The target is the ribosome silencing factor of Parolsenella: MTQPMDVAREAALAADAKKATDIVALDVRGLSDVADAIVVCTAANSRLASSVVDEVEDRLRSRFGLSALSVTGENDGPWVLADFGDVLVHVFSPEGRDYYRIERLWGDAPAIDVAFED

The starting binder is a nanobody (VHH) of 124 residues: QVQLQESGGGLVQAGGSLRLSCTVSGRTLRFGSTGWFRQAAGKGREFVAAMDWLFGLKYHTDSVKGRFTISKDSAKNTMYLQMNSLKPEDTAVYYCAHQGGFGDLREESEYDNWGQGTQVTVSS

Predicted structure:
Amino acid sequence: MTQPMDVAREAALAADAKKATDIVALDVRGLSDVADAIVVCTAANSRLASSVVDEVEDRLRSRFGLSALSVTGENDGPWVLADFGDVLVHVFSPEGRDYYRIERLWGDAPAIDVAFED
Amino acid sequence: QVQLQESGGGLVQAGGSLRLSCTVSGRTLRFGSTGWFRQAAGKGREFVAAMDWLFGLKYHTDSVKGRFTISKDSAKNTMYLQMNSLKPEDTAVYYCAHQGGFGDLREESEYDNWGQGTQVTVSS
Repeated sequence: MTQPMDVAREAALAADAKKATDIVALDVRGLSDVADAIVVCTAANSRLASSVVDEVEDRLRSRFGLSALSVTGENDGPWVLADFGDVLVHVFSPEGRDYYRIERLWGDAPAIDVAFED
Repeated sequence: QVQLQESGGGLVQAGGSLRLSCTVSGRTLRFGSTGWFRQAAGKGREFVAAMDWLFGLKYHTDSVKGRFTISKDSAKNTMYLQMNSLKPEDTAVYYCAHQGGFGDLREESEYDNWGQGTQVTVSS
């Protein structure tokens, strides 16, 4: 049985490997209707956002046999969502991250501990 | 421009149930939050429950926890408030409200679009 927190950790590590910044993984059980975990990160441009999503997809498929149900928002918009069911991966542009002030929403959600590589 | 259409209010006996609906216009709802506030006669407007459209995070004020449940149907752009175990003190005009960003869901001043309100009356 795939554990959503382990999936979220791997997604965060994949994002870090592709130079995403401001990476946060959140345990949203009891707080969200749509997921058990959310990973949020920032990619400096759309090419990097695509690279992040590709790496997340590759690692989640390799480690858990898990494929995205959908990937939306890939054009020049402020936000890309890769939906893995119980785990959602959100990749924001720097402008989108700042404009929406999204961290104001998750103050109550516990962070998932991720051991980022040096 | 966001437009809000509320429905579902009415008269119910204590212990009964109602479901309020708020349809929010526009396909741009993937960002923002929608919620419910209420105003009893002679009182200020108070937060009841709210939910963001992107992350699905939801909040309920303490007095309604366990009795009211906010939910959404993204295909219909509709936010619901299921109200169970209603009490006379729940009697109020219920307003749907929307904000286009991720401000504090509980803070009235963060909301810039408001419905006309729907009366909920709970008789003893």

The site on the target combines strand residues (I38, V40, W79, H90, F92), helical residues (Y100, I102, R104, L105, W106) and loop residues (V28, L31 to V34, P78, R101, G107 to A109). All structures and binding outcomes described here come from computation, and none is a measurement.

Each chain is numbered sequentially, with no antibody numbering scheme. Every edit is made in the binder, and each design is compared with the parent sequence, the best one up to that point. The starting nanobody has no reliably modelled position on the target.

What does G56S do in CDR2? With the parent sequence unplaced, G56 has no known contacts. The edit is predicted to be harmless, leaving binding about the same, and is not kept. The serine design cannot be placed either, so it reveals little about this position.

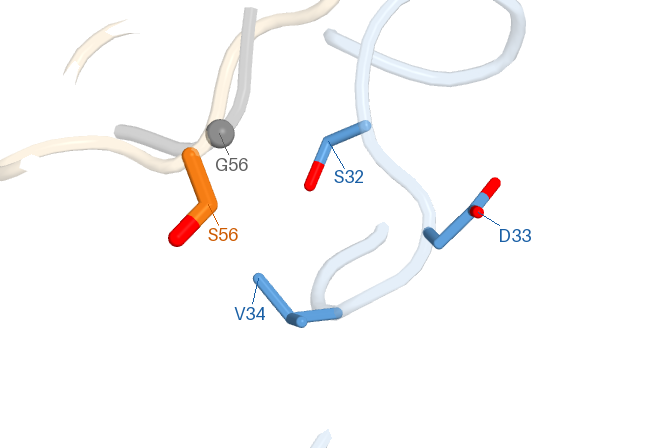
G56S beside target S32, D33 and V34, with old side chains in gray, new ones in orange and target residues in blue. Dashes in these pictures mark polar contacts in a single prediction; the text goes by what most predictions agree on, which may be fewer bonds.

What happens with L57I, one residue along? L57 likewise has no contacts that can be assigned. This edit is predicted to boost binding and is carried forward. The nanobody now takes a definite position, with I57 against target V28, L31, S32 and L105. Isoleucine is the same size as leucine but branches nearer the backbone, a shape that may better suit this mostly hydrophobic patch.

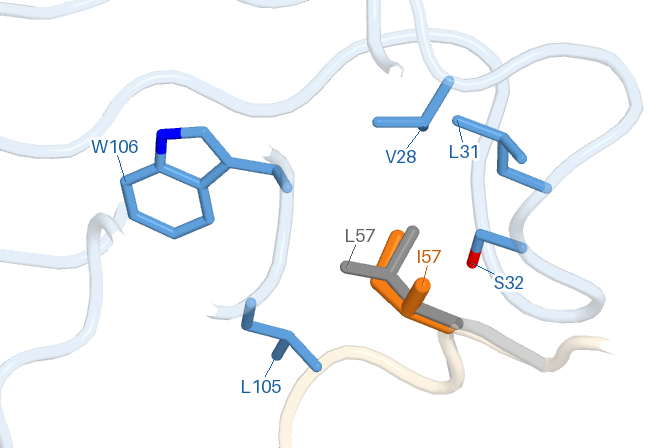
L57I among target V28, L31, S32, L105 and W106.

How does F31N+F102Y fare? In CDR1, F31 rests against the target's aromatic W79, F92 and Y100, while F102 in CDR3 meets target Y100, I102 and L105. The pair is predicted to be very harmful and is dropped. No dependable complex remains. Small, polar asparagine seems a poor substitute for a ring among aromatics, but this design cannot separate the two edits.

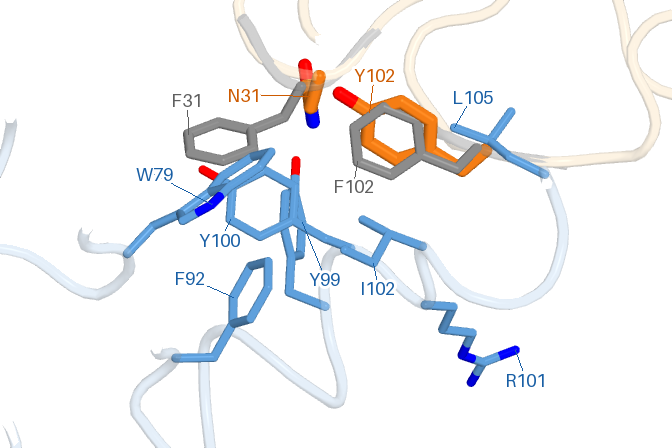
F31N+F102Y with target W79, F92, Y100, I102 and L105.

Does G32S in CDR1 make a difference? G32 has no consistent contact with the target. The edit is predicted to be helpful and joins the parent sequence. Serine finds no regular partner either, so contacts do not explain the gain. It might stiffen the loop next to binder F31.

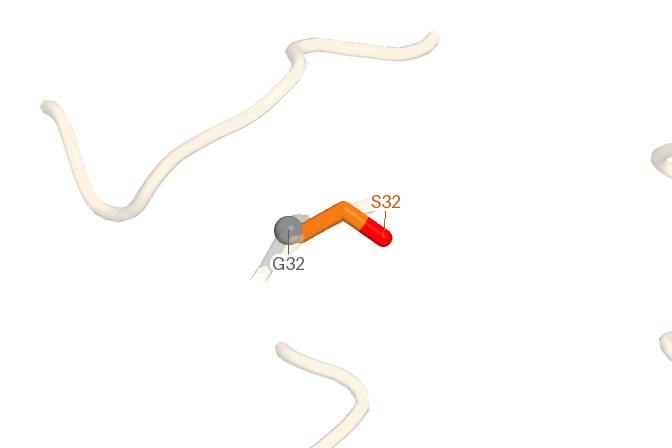
G32S, with no target residue near enough to be drawn.

What does F102Y do alone? The binder's F102 ring lies against target Y100, I102 and L105. Adding the hydroxyl is predicted to diminish binding, so phenylalanine stays. Tyrosine touches the same residues, which leaves the cause unclear, though the rigid ring may hold its hydroxyl somewhere awkward. The loss is milder than with F31N+F102Y, suggesting that F31N contributed there, although the parent sequences differ.

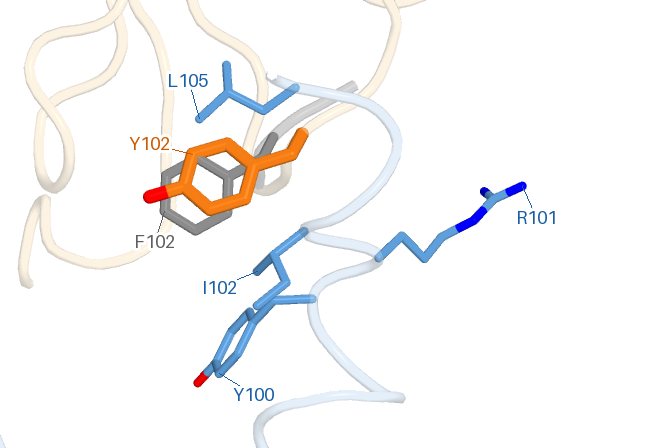
F102Y next to target Y100, R101, I102 and L105.

What follows from I57V? The CDR2 isoleucine spans target V28, L31, S32 and L105. Shortening it is predicted to be harmful, and the edit is set aside. Valine reaches only target L105, so isoleucine's extra carbon probably helps bridge the gap between the target's helix and its loop.

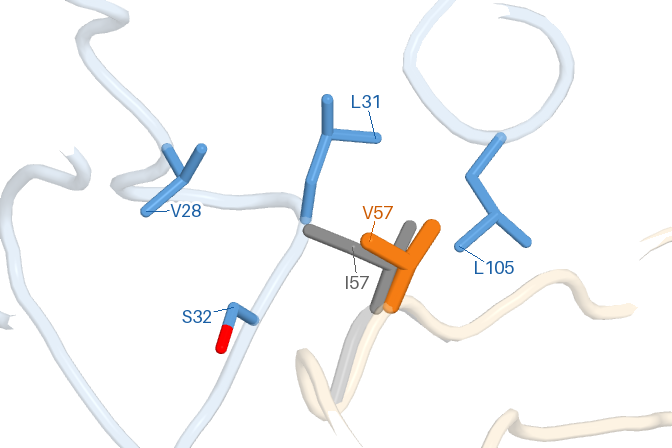
I57V with target V28, L31, S32 and L105.

How does the CDR2 pair M51R+F55Y compare? M51 touches target D33. F55 makes a backbone hydrogen bond to target S32 and nestles among target I38, H90, F92, I102, L105 and W106. Together the edits are predicted to boost binding, and both are kept.

R51 forms a salt bridge with target D33. Y55 adds a hydrogen bond to target H90 but gives up target F92 and W106. Elsewhere, binder F31 reaches target H90 and binder E110 pairs with target R101, while binder L54 leaves target W79 and H90, and binder Y59 loses its hydrogen bond to the target's L105 backbone. Placing a positive charge beside an aspartate is a plausible source of the gain, but neither edit is isolated here.

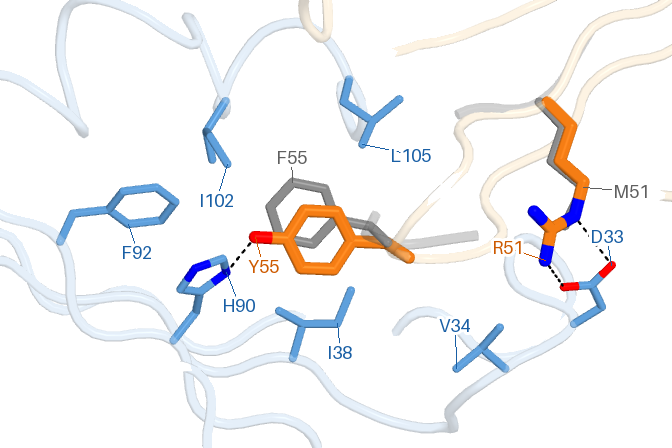
M51R+F55Y with target D33, I38, H90, F92, I102 and L105.

What is the effect of R51L+R106L? Both arginines make salt bridges, R51 from CDR2 to target D33 and R106 from CDR3 to target D108. The exchange is predicted to diminish binding sharply and is discarded. The nanobody can no longer be placed with confidence. Leucine cannot pair with either acid, which probably matters, although each edit's share is unknown.

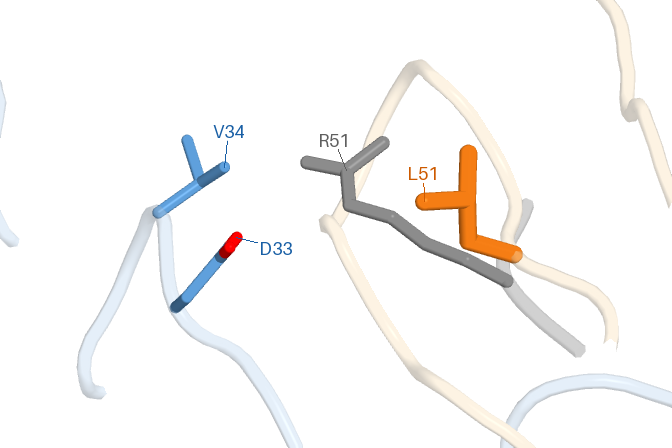
R51L beside target D33 and V34.

What about Y55G? Y55 sits against target I38, H90, I102 and L105, and hydrogen-bonds to target H90 and, through its backbone, to target S32. Glycine here is predicted to be very harmful, and the parent sequence stands. No trustworthy binding arrangement emerges. Removing the ring likely leaves a hydrophobic hollow unfilled and loosens CDR2.

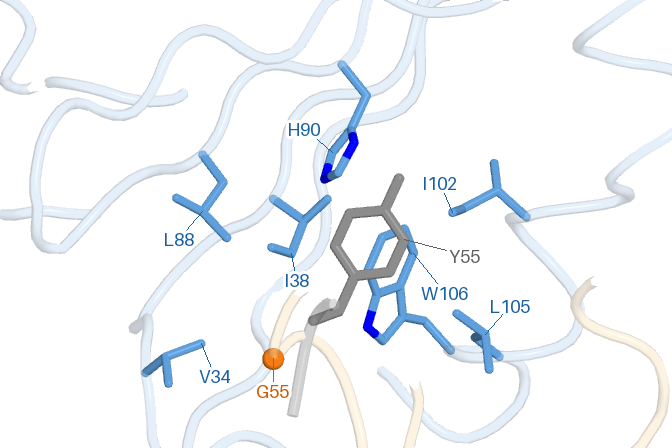
Y55G among target V34, I38, L88, H90, I102, L105 and W106.

How does the interface respond to G56V? The backbone of G56 hydrogen-bonds to the backbone of target D33. Binding is predicted to diminish greatly, so glycine remains. The complex becomes too uncertain to read contacts from. A branched side chain may crowd this close approach of the two chains, or resist a turn that glycine makes easily.

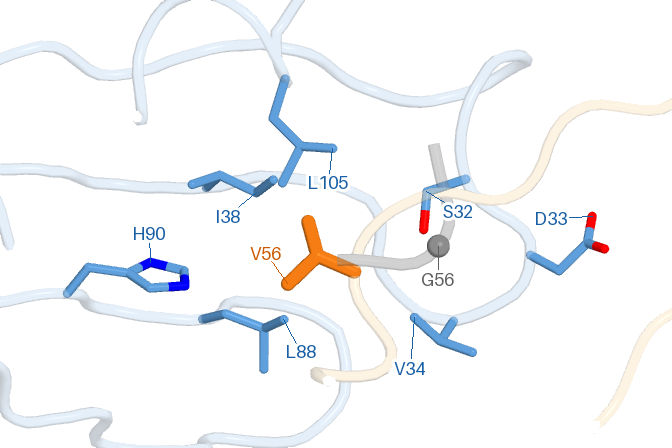
G56V near target S32, D33, V34, I38, H90 and L105.

Where does R51I lead? R51 holds the salt bridge to target D33. This single edit is predicted to be very harmful and is not adopted. The design has no settled orientation on the target. Losing the charge pair is a likely cause, but methionine supports a defined complex without it, so isoleucine's branched shape may also fit badly.

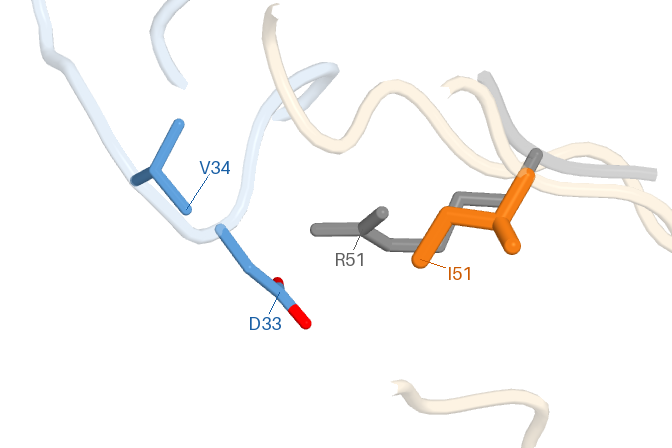
R51I next to target D33 and V34.

What does I57W bring? I57 occupies the patch formed by target V28, L31, S32 and L105. Tryptophan is predicted to diminish binding severely, and isoleucine is retained. No reliable placement is found, perhaps because the indole is too bulky. Taken with leucine and valine, this suggests a patch that is selective about both size and shape.

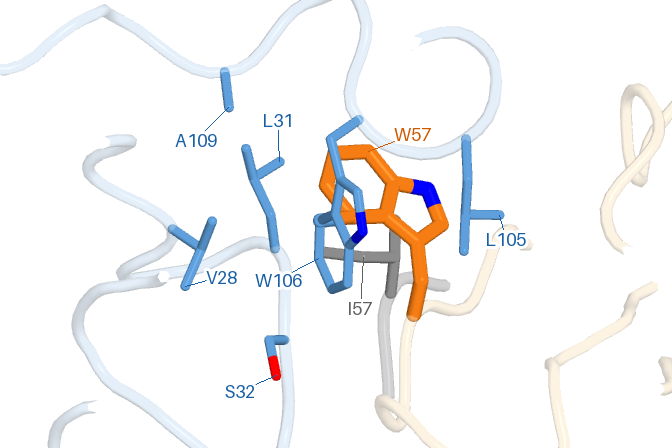
I57W with target V28, L31, S32, L105, W106 and A109.

How does D52V+F102L turn out? D52 in CDR2 touches target L105. Binder F102 lies on target Y100, I102 and L105, with backbone hydrogen bonds to target Y100 and L105. The combination is predicted to be very harmful and is left behind. With no credible complex to inspect, the cause stays open. The aspartate might help shape CDR2, but either edit could be responsible.

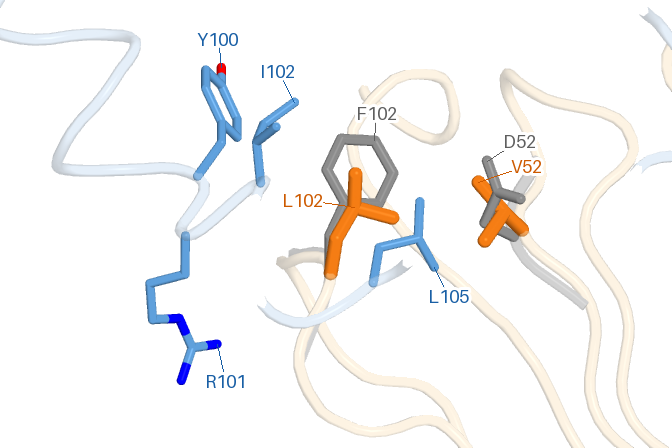
D52V+F102L overlaid on the parent's pose, with target Y100, R101, I102 and L105.

What comes of G56R? G56 is linked backbone to backbone with the acidic target D33. Arginine is predicted to diminish binding steeply and is not kept. The nanobody's position again becomes uncertain. As with valine, limited room or backbone strain may be the obstacle, outweighing any charge attraction. The smaller serine appears harmless only in a parent sequence with no defined interface to disturb.

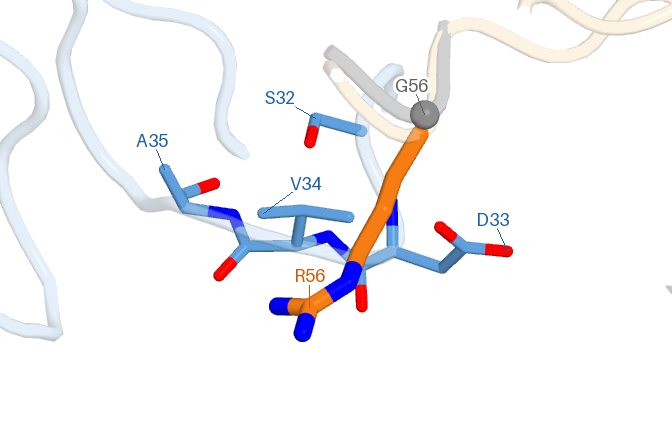
G56R overlaid on the parent's pose, with target S32, D33, V34 and A35.

What results from Y55F+G100V? Y55 hydrogen-bonds to target S32 and H90 and contacts target I38, I102 and L105, while G100 in CDR3 has no lasting partner. The pair is predicted to be helpful, and both edits go forward.

F55 keeps the backbone bond to target S32 and regains target F92 and W106, still touching target H90 without a hydrogen bond. V100 leans on target Y100 and makes a backbone hydrogen bond to target R101. Binder L54 returns to target W79 and H90, and binder Y59 to the target's L105 backbone, while binder F31 leaves target H90. Broader hydrophobic contact from either edit could explain the gain, and the tyrosine hydroxyl appears dispensable.

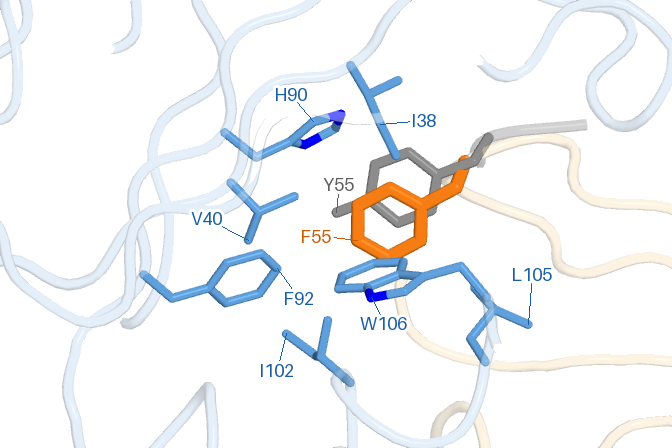
Y55F among target I38, V40, H90, F92, I102, L105 and W106.

How does L105G in CDR3 perform? The binder's L105 touches the target residue that is also numbered L105. Removing the side chain is predicted to boost binding, and the edit is kept. G105 has no persistent contact, binder V100 gains target Y99, and binder I57 loses target S32. These shifts do not clearly explain the result, though glycine may let CDR3 settle with less strain.

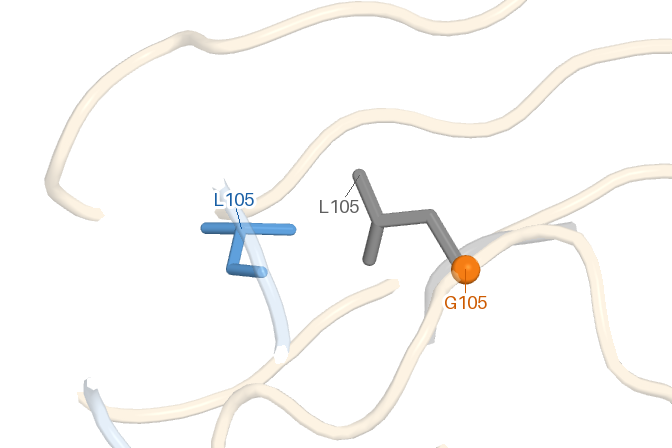
The binder edit L105G beside target L105.

What does F55S change? F55 is surrounded by target I38, H90, F92, I102, L105 and W106, with its backbone bonded to target S32. Serine is predicted to be very harmful, so phenylalanine stays. The design yields no convincing complex. Like glycine, serine is probably too small to fill a hollow that either aromatic residue can occupy.

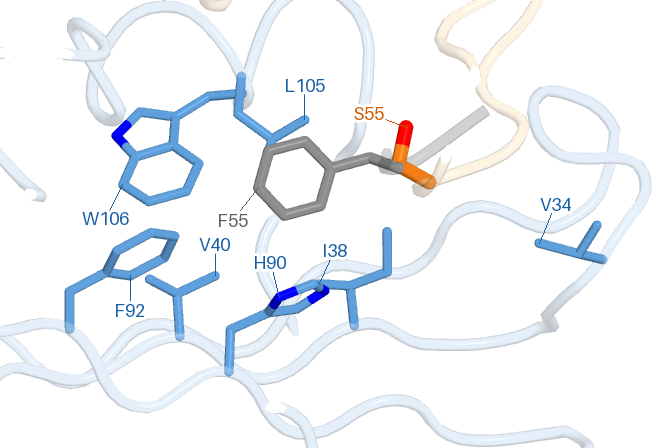
F55S with target V34, I38, V40, H90, F92, L105 and W106.

What happens with F102Q? Binder F102 covers target Y100, I102 and L105 and shares backbone hydrogen bonds with target Y100 and L105. Glutamine is predicted to be helpful and is adopted. Q102 only grazes target R104, but other contacts shift. Binder F31 gains target I102, binder L54 gains target L105, and binder F55 trades target F92 for V40. Binder Y59 loses its bond to the target's L105 backbone, and binder V100 loses target Y99. Flexible, polar glutamine may turn toward solvent and let CDR1 and CDR2 close in, as tyrosine or leucine would less readily do.

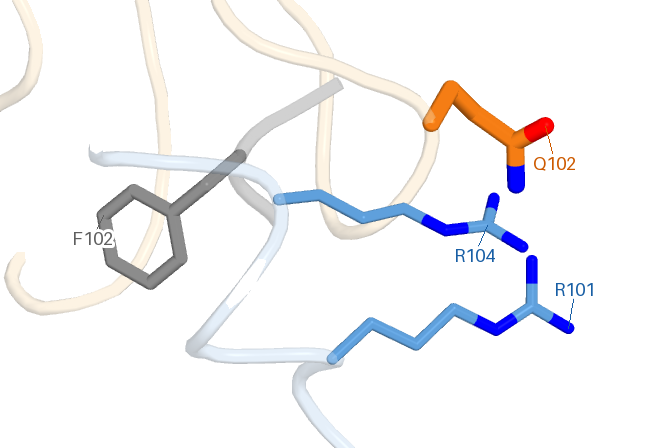
F102Q with target R101 and R104, the earlier binder overlaid on the new pose.

The best design overall carries G32S+M51R+L57I+G100V+F102Q+L105G and is predicted to bind far better than the starting nanobody: QVQLQESGGGLVQAGGSLRLSCTVSGRTLRFSSTGWFRQAAGKGREFVAARDWLFGIKYHTDSVKGRFTISKDSAKNTMYLQMNSLKPEDTAVYYCAHQVGQGDGREESEYDNWGQGTQVTVSS

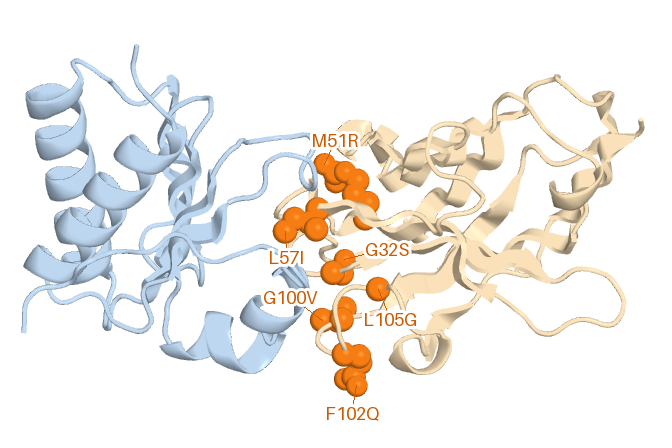
The whole final complex, with the target pale blue, the binder pale orange and side chains that differ from the start as orange spheres.

Against this target, the predictions favor a hydrophobic core built mainly by CDR2. It needs an aromatic ring at binder position 55, where phenylalanine meets target I38, V40, H90, I102, L105 and W106. Glycine is favored at binder position 56, against the target's D33 backbone, and isoleucine at 57, which finally rests on target V28 and W106. Binder L54 and F31 extend the core toward target W79, and binder V100 covers target Y100.

Around the core, the predictions favor positive charges facing the target's acids: binder R51 and K58 at target D33, and binder R106 at target D108, though only position 51 is edited alone. They also favor serine at binder position 32, glutamine at 102 and glycine at 105, which make little or no direct contact, so a hydrophobic contact is not always worth keeping.

The binder changes to avoid are small residues at 55, valine or arginine at 56, smaller or much larger residues at 57, branched hydrophobics at 51 and tyrosine at 102. Replacing binder F31, D52 or R106 also looks risky, although that evidence comes only from paired edits.